# Designing a minibinder against a DUF4279 domain-containing protein

The target was a DUF4279 domain-containing protein from Alphaproteobacteria.

Target sequence: MVEVRFTAASLRIIGEDLNVEEITSLLEVAPHRAMNKGDVEERPNGQKVVSRTGIWSRKVDRSSPANLDAQIAELLEPLPQNLSVWQLLTKRFRTEVFCGAFMLEGNEGLGLNPETLLALGSRGIALELDIYGPERTDHIAPLPHEFN

Starting minibinder sequence: MTETLYINLPGGDQLEVEVRIISDDGNTEVLYDFVGVVDPVTRESRSVSDLDADILDRIDERVEYMVELEEAAQ

All structures and binding effects described here were predicted by computation, and none was measured.

Trial 1. Mutating the starting binder's Arg20 to Gln, Leu51 to Ala and Asp52 to Glu sent computed binding sharply down. In the parent, loop residue Leu51 lay against target Val49 and paired its backbone with target Val50 and Arg52, while Asp52 formed a salt bridge with that arginine. Strand residue Arg20 only grazed the target. The variant could not be placed reliably, so disruption of the loop was only a plausible explanation.

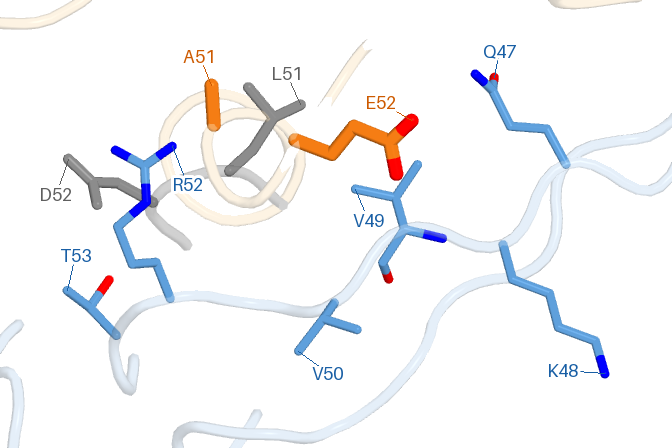
Leu51 to Ala and Asp52 to Glu, laid onto the parent's pose near target Val49, Val50 and Arg52, with old side chains gray, new ones orange and target residues blue. Dashes in these pictures mark polar contacts in a single prediction; a bond that most other predictions lack is treated as absent in the text.

Trial 2. Tyr6 to Trp, Ser49 to Asn and Arg62 to Tyr were predicted to weaken binding greatly. The parent's Ser49 shared backbone hydrogen bonding with target Val50, its helix residue Arg62 rested on target Tyr132, and Tyr6 brushed target His139. Each replacement may have been an awkward shape for its site, but no trustworthy pose emerged to show which mattered.

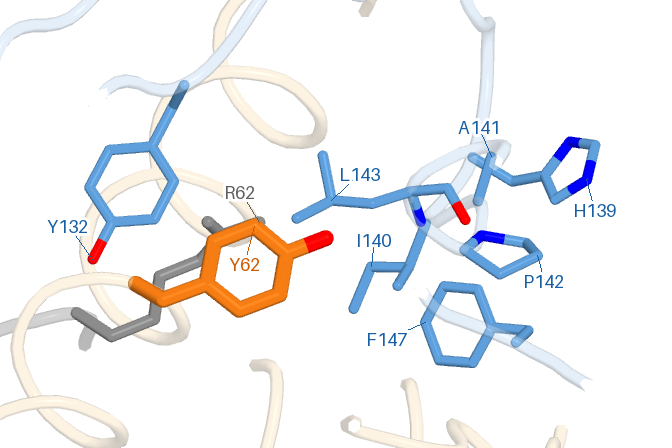
Arg62 to Tyr, with target Tyr132, His139 and Ile140.

Trial 3. With Phe34 to Leu, Ala53 to Gly and Arg62 to Lys, computed binding went far down. On the binder's third strand, Leu34 kept the backbone hydrogen bond to target Gln47 but lost the ring's contact with target Arg43, Gln47 and Val49. Gly53 no longer nestled against target Gly54 and Ile55, although Lys62 still reached target Tyr132. Glycine removes a methyl group and tends to destabilize helices, so it may have loosened the start of this one.

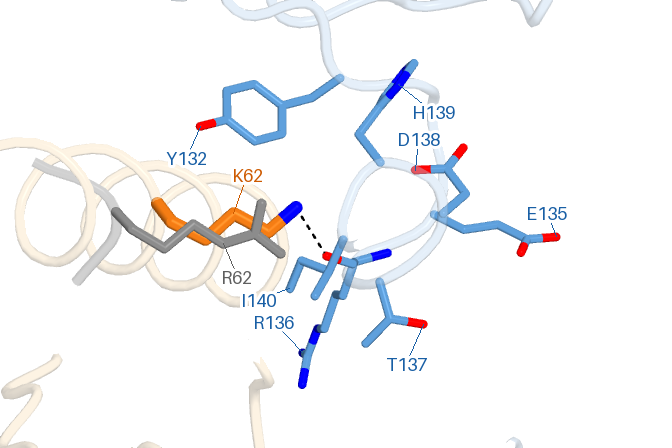
Arg62 to Lys, with target Tyr132, Arg136 and His139.

Trial 4. Tyr32 to Gln, Phe34 to Glu and Arg62 to His also weakened predicted binding severely. The parent's aromatic residues at 32 and 34 had lain against target Arg43 and made backbone hydrogen bonds to target Arg43 and Gln47, respectively. Their polar replacements hardly reached the target, and the binder shifted. His62 added a hydrogen bond to target Tyr132, apparently too little to offset the loosened strand.

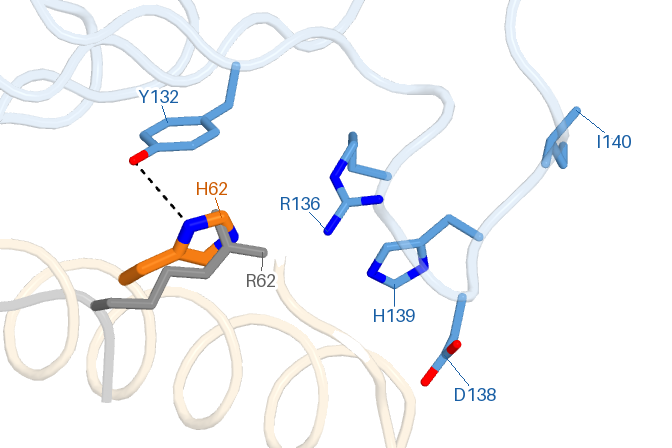
Arg62 to His, with target Tyr132, Asp138 and His139.

Trial 5. Computed binding went down with Gln14 to Gly, Leu31 to Ile and Asp50 to Asn. Position 14 stayed clear of the target, and Ile31 touched target Pro44 as leucine had. Asn50 still lay against target Val50 and Arg52 but, being neutral, lost the salt bridge to the arginine. The binder shifted, and its Val48 and Leu51 left target Val49. The missing charge was a reasonable suspect, though glycine might also have destabilized the second strand.

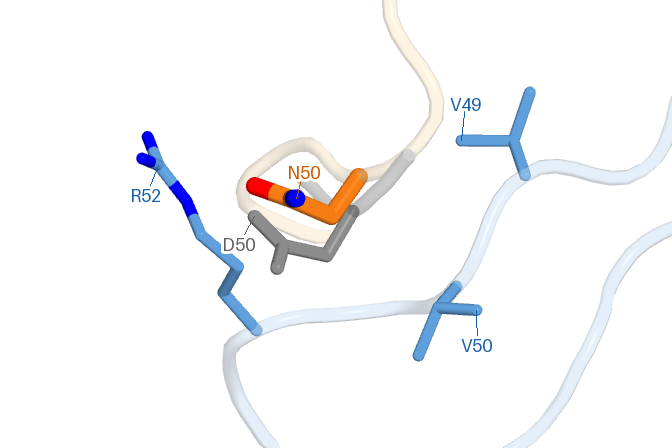
Asp50 to Asn, with target Val49, Val50 and Arg52.

Trial 6. Tyr32 to Leu, Phe34 to Tyr and Asp54 to Glu brought a large fall in computed binding. Tyr34 added a hydrogen bond to target Arg43, and helix residue Glu54 kept the salt bridge to target Arg94 while adding a hydrogen bond to target Thr53. However, Leu32 moved its backbone hydrogen bond from target Arg43 to Asn45, and binder Asp33 lost its hold on Asn45 as the pose shifted. These mixed changes did not readily explain so large a loss.

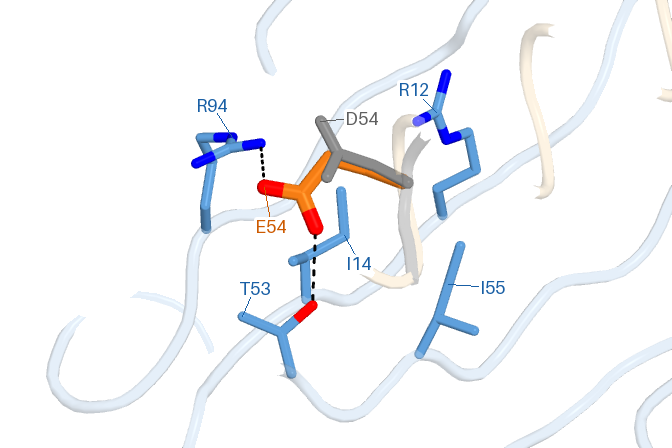
Asp54 to Glu, with target Arg12, Ile14, Thr53 and Arg94.

Trial 7. Leu5 to Tyr, Leu31 to Phe and Glu61 to Met were predicted to weaken binding. On the helix, Glu61 had made no lasting contact, whereas Met61 settled onto target Ala8, Phe98, Gly100 and Phe102, a nonpolar patch chemically suited to it. Meanwhile Phe31 lost target Pro44, binder Val48 lost its backbone hydrogen bond to target Gln47, and position 5 remained out of contact. The strand mutations may have masked a benefit at 61.

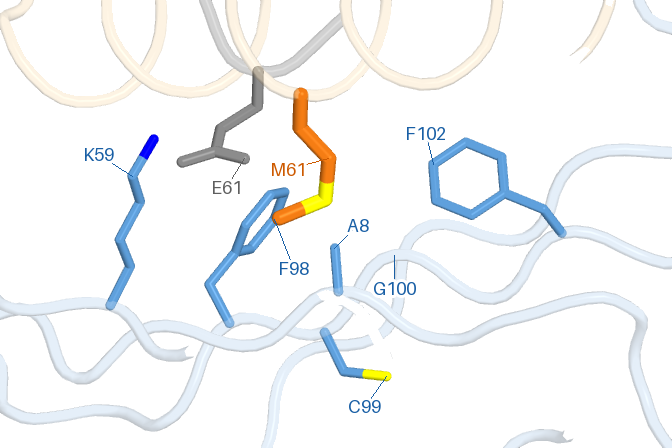
Glu61 to Met, with target Ala8, Phe98, Gly100 and Phe102.

Trial 8. Computed binding dropped steeply after Asp50 to Glu, Leu56 to Val and Arg62 to Ala. Glu50 kept its charge yet lost the salt bridge with target Arg52 and the contact with target Val50, suggesting that side-chain length mattered too. In a shifted pose, helix residue Val56 met target Arg33 instead of Met35 and Ser51, and the short Ala62 scarcely reached target Tyr132. All three sites gave up something.

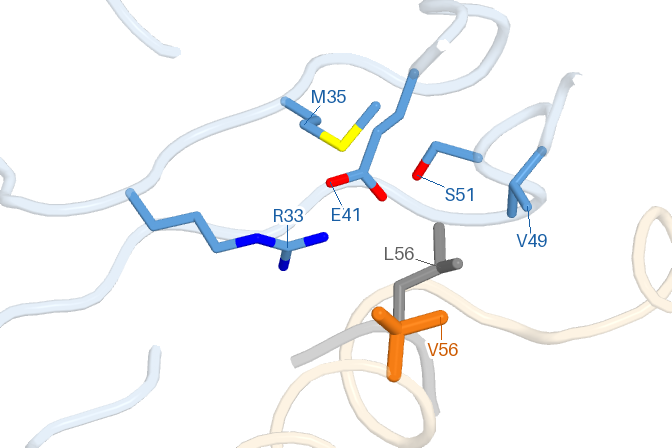
Leu56 to Val, with target Arg33, Met35 and Ser51.

Trial 9. Asp33 to Tyr, Asp50 to Ala and Asp52 to Ser lowered computed binding. Tyr33 stayed against target Asn45 but lost the hydrogen bond to its backbone and the contact with target Pro44. Ala50 gained a backbone hydrogen bond to target Arg52, yet neither it nor Ser52 could replace the aspartates' salt bridges. Leaving that positive side chain without its acidic partners probably contributed.

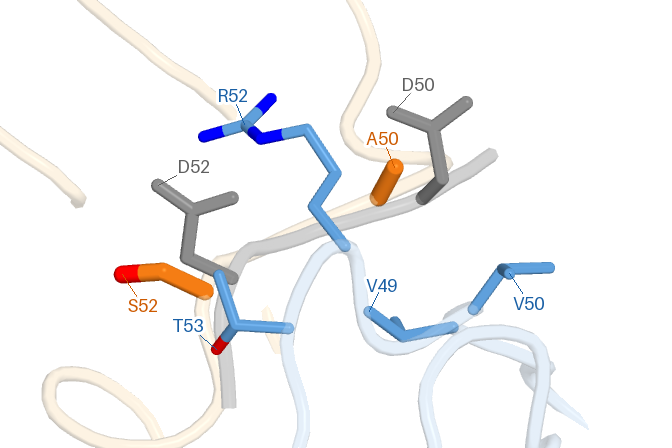
Asp50 to Ala and Asp52 to Ser, with target Val50, Arg52 and Thr53.

Trial 10. Tyr32 to Leu, Asp50 to Glu and Leu51 to Val were predicted to weaken binding substantially. The mutations fell on both the strand beside target Arg43 and the loop running along target Val49 to Arg52. Valine branches closer to the backbone than leucine and might have disturbed the loop's pairing, but there was no dependable pose to check this against.

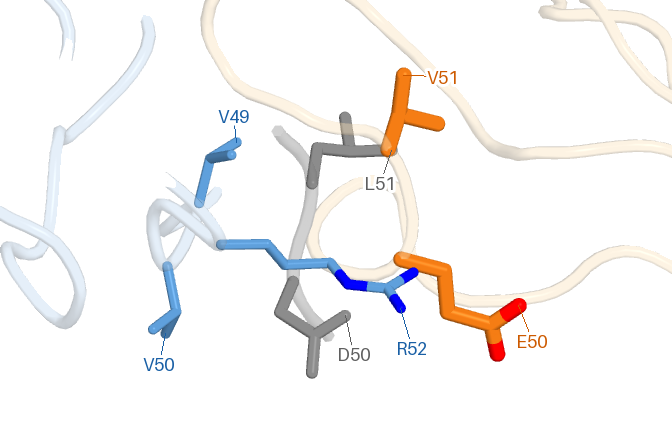
Leu51 to Val and Asp50 to Glu, with target Val49, Val50 and Arg52.

Trial 11. With Asn8 to Gly, Phe34 to His and Glu61 to Leu, computed binding went up. Leu61 reached target Phe98, putting a hydrophobic side chain against an aromatic ring where glutamate had made no steady contact. His34 only skimmed target Asn45 and Gln47, and position 8 stayed out of contact. As the binder shifted, its Tyr32 moved from target Arg43 to Asn45, and its Asp33 formed a salt bridge with Arg43. Either the helix contact or the rearranged strand could have helped. This variant became the parent, carrying all three mutations forward.

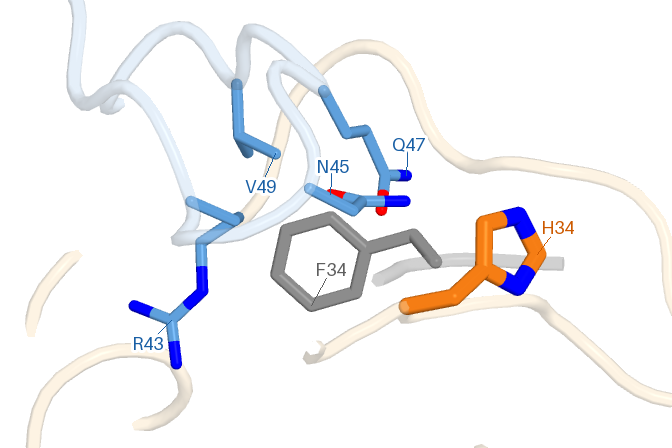
Phe34 to His, with target Arg43, Asn45, Gln47 and Val49.

Trial 12. Leu31 to Glu, His34 to Phe and Glu64 to Ile were predicted to weaken binding relative to the new parent. Phe34 regained target Arg43 and Val49, and Glu31 lay against target Pro44, but binder Asp33 lost its salt bridge with Arg43. On the helix, Ile64 exchanged a salt bridge with target Lys59 for contact with target Phe6. The added packing seemed not to repay the lost charge pairing.

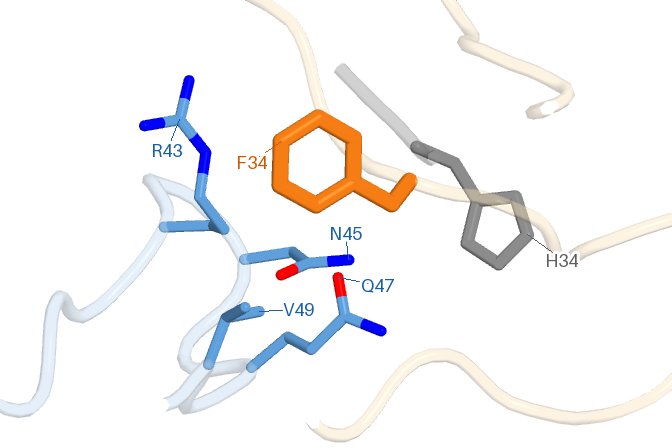
His34 to Phe, with target Arg43, Gln47 and Val49.

Trial 13. Computed binding went a long way down with Ala53 to Phe, Arg62 to Lys and Glu64 to Met. Phe53 reached target Ile14 but lost the backbone hydrogen bond to target Thr53. Lys62 stayed on target Tyr132 without the hydrogen bond arginine made in this parent, and Met64 touched target Ala8 and Arg62 instead of pairing with Lys59. The pose shifted, perhaps because a ring was too bulky where alanine had sat snugly.

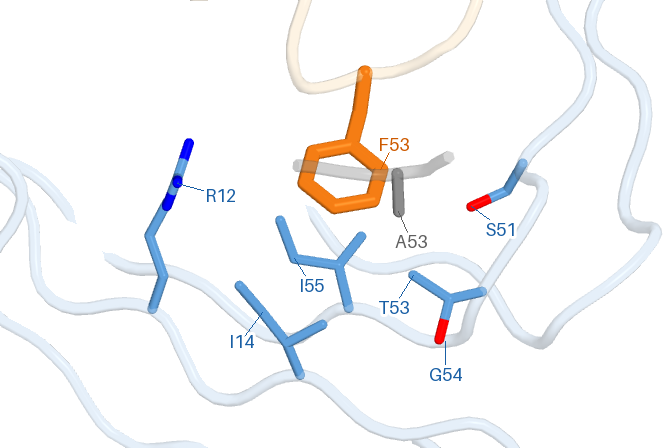
Ala53 to Phe, with target Ile14, Thr53 and Ile55.

Trial 14. His34 to Phe, Val35 to Ile and Tyr65 to Phe took computed binding down. Helix residue Phe65 kept target Phe102 and added target Phe6, but Ile35 lost the backbone hydrogen bond to target Gln47. As in trial 12, restoring Phe34 coincided with a shifted pose and the loss of binder Asp33's salt bridge to target Arg43. The repeat suggested that histidine supported the newer strand arrangement, without proving it.

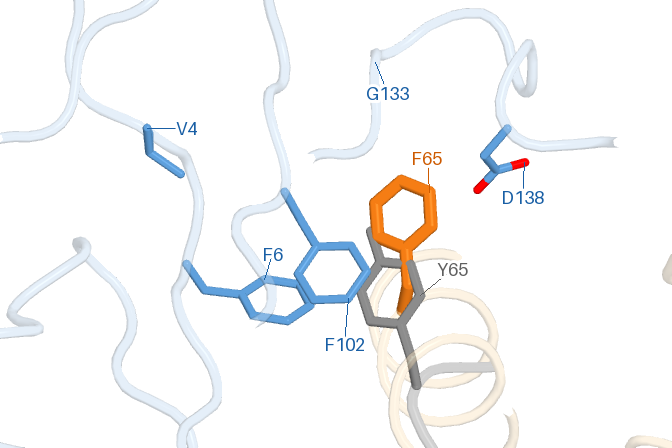
Tyr65 to Phe, with target Phe6 and Phe102.

Trial 15. Val48 to Phe, Asp50 to Trp and Ala53 to Gln were predicted to weaken binding drastically. In the parent, these compact residues in and just after the loop lay against target Val49, Val50 and Ile55, respectively. All grew larger, and tryptophan also removed a charge partner for target Arg52. Crowding was a likely cause, although the variant's position on the target remained uncertain.

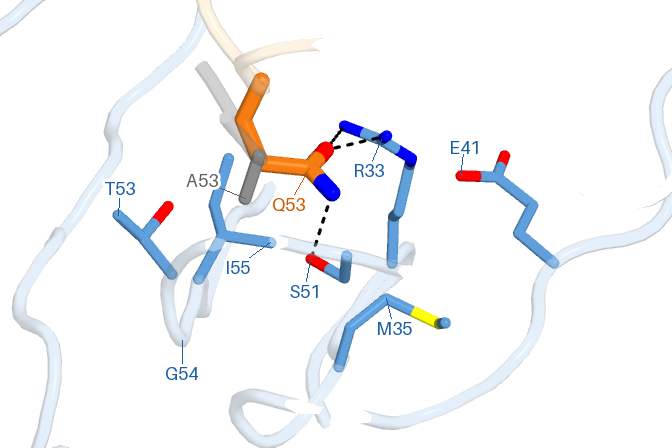
Ala53 to Gln, with target Thr53, Gly54 and Ile55.

Trial 16. After Val35 to Ser, Asp50 to Ala and Glu64 to Gln, computed binding fell heavily. Ser35 lost the backbone hydrogen bond to target Gln47. Ala50 stayed against target Val50 and Arg52 but could not form a salt bridge, and neutral Gln64 no longer paired with target Lys59. The result fitted a need for acidic side chains opposite these basic residues, though the strand mutation could have shared the blame.

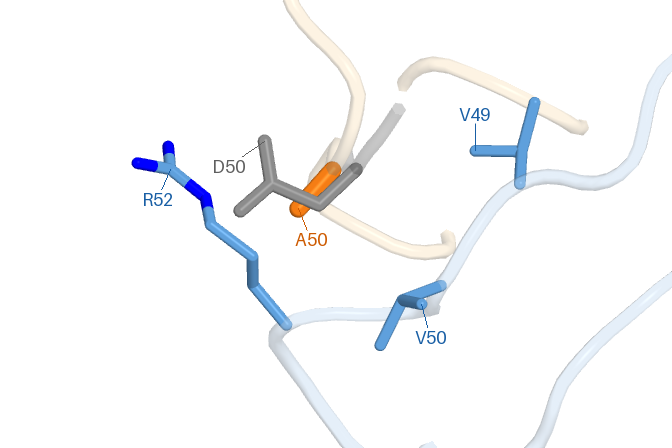
Asp50 to Ala, with target Val49, Val50 and Arg52.

Trial 17. Gln14 to Met, Asp54 to Val and Asp57 to Arg sent computed binding far down. Position 14 had been out of contact, but the parent's helix had paired Asp54 with target Arg12 and Arg94, and Asp57 with target Arg12 and Arg33. Valine removed a negative charge and arginine introduced a positive one facing this basic cluster. Repulsion was a sensible inference, though no credible pose was available to confirm it.

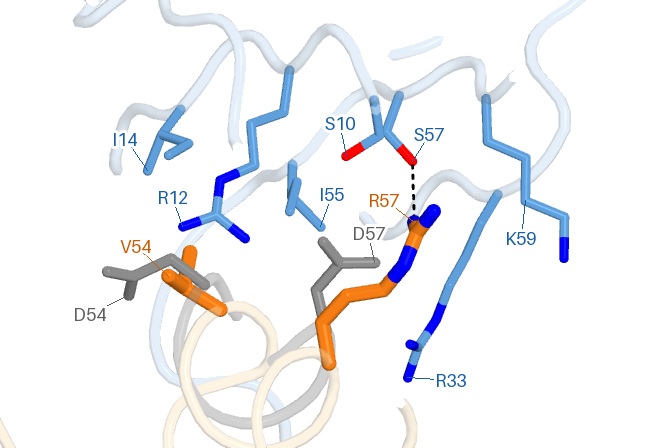
Asp57 to Arg and Asp54 to Val, with target Arg12, Ile14 and Arg33.

Trial 18. Thr4 to Asp, Asp57 to Asn and Ile59 to Val were predicted to strengthen binding. Asn57 gave up the salt bridges to target Arg12 and Arg33, but hydrogen bonded to Arg12 and stayed against target Ile55. Asp4 made no steady contact, and Val59, like isoleucine, only grazed target Arg43. In the shifted pose, binder Glu64 paired with target Arg33, perhaps compensating for the lost charge, while binder Glu68 lost its salt bridge to target Arg62. The contacts did not clearly explain the gain. All three mutations were kept.

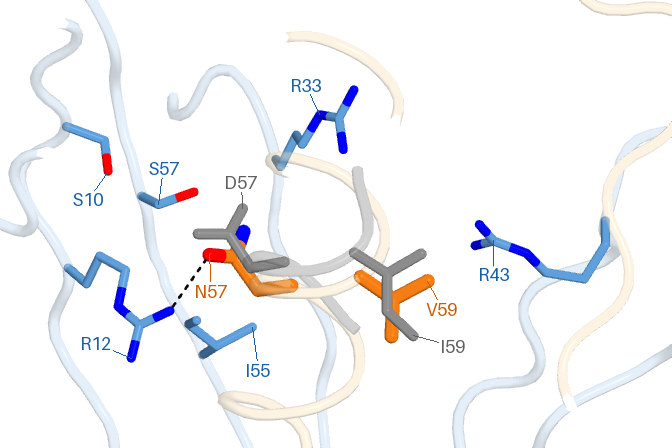
Asp57 to Asn and Ile59 to Val, with target Arg12, Arg33, Arg43 and Ile55.

The trial 18 variant was the best design overall, with a confidently modelled interface and stronger predicted binding than the start. It combined Thr4 to Asp, Asn8 to Gly, Phe34 to His, Asp57 to Asn, Ile59 to Val and Glu61 to Leu.

Final minibinder sequence: MTEDLYIGLPGGDQLEVEVRIISDDGNTEVLYDHVGVVDPVTRESRSVSDLDADILNRVDLRVEYMVELEEAAQ

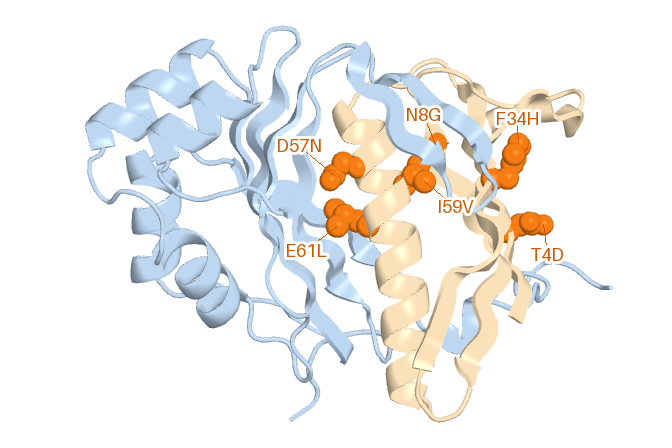
The whole final complex, with the target pale blue, the binder pale orange and side chains that differ from the start as orange spheres.

Because no mutation was tried alone, the preferences that emerged were tentative. The predictions favored a binder loop, Val48 to Asp52, whose backbone paired with target Val50 and Arg52. It carried aliphatic side chains at 48 and 51 against target Val49, and short acidic ones at 50 and 52 for target Arg52. On the neighboring strand, they favored Tyr32, Asp33, His34 and Val35 along target Arg43 to Gln47.

Along the binder's helix, the predictions favored a small alanine at 53 and leucine at 56, with Asp54 facing target Arg94, Asp60 facing target Arg33 and Arg43, and Glu64 facing target Arg33 and Lys59. A neutral hydrogen-bonding asparagine served at 57. The target's nonpolar patch was met by Leu61 on target Phe98 and by Tyr65 and Leu69 on target Phe102, while binder Arg62 lay on target Tyr132.

The changes to avoid, according to the predictions, were bulky side chains in the loop or at 53, a positive charge at 57, and replacement of Asp50, Asp54, Arg62 or Glu64, even for extra hydrophobic contact.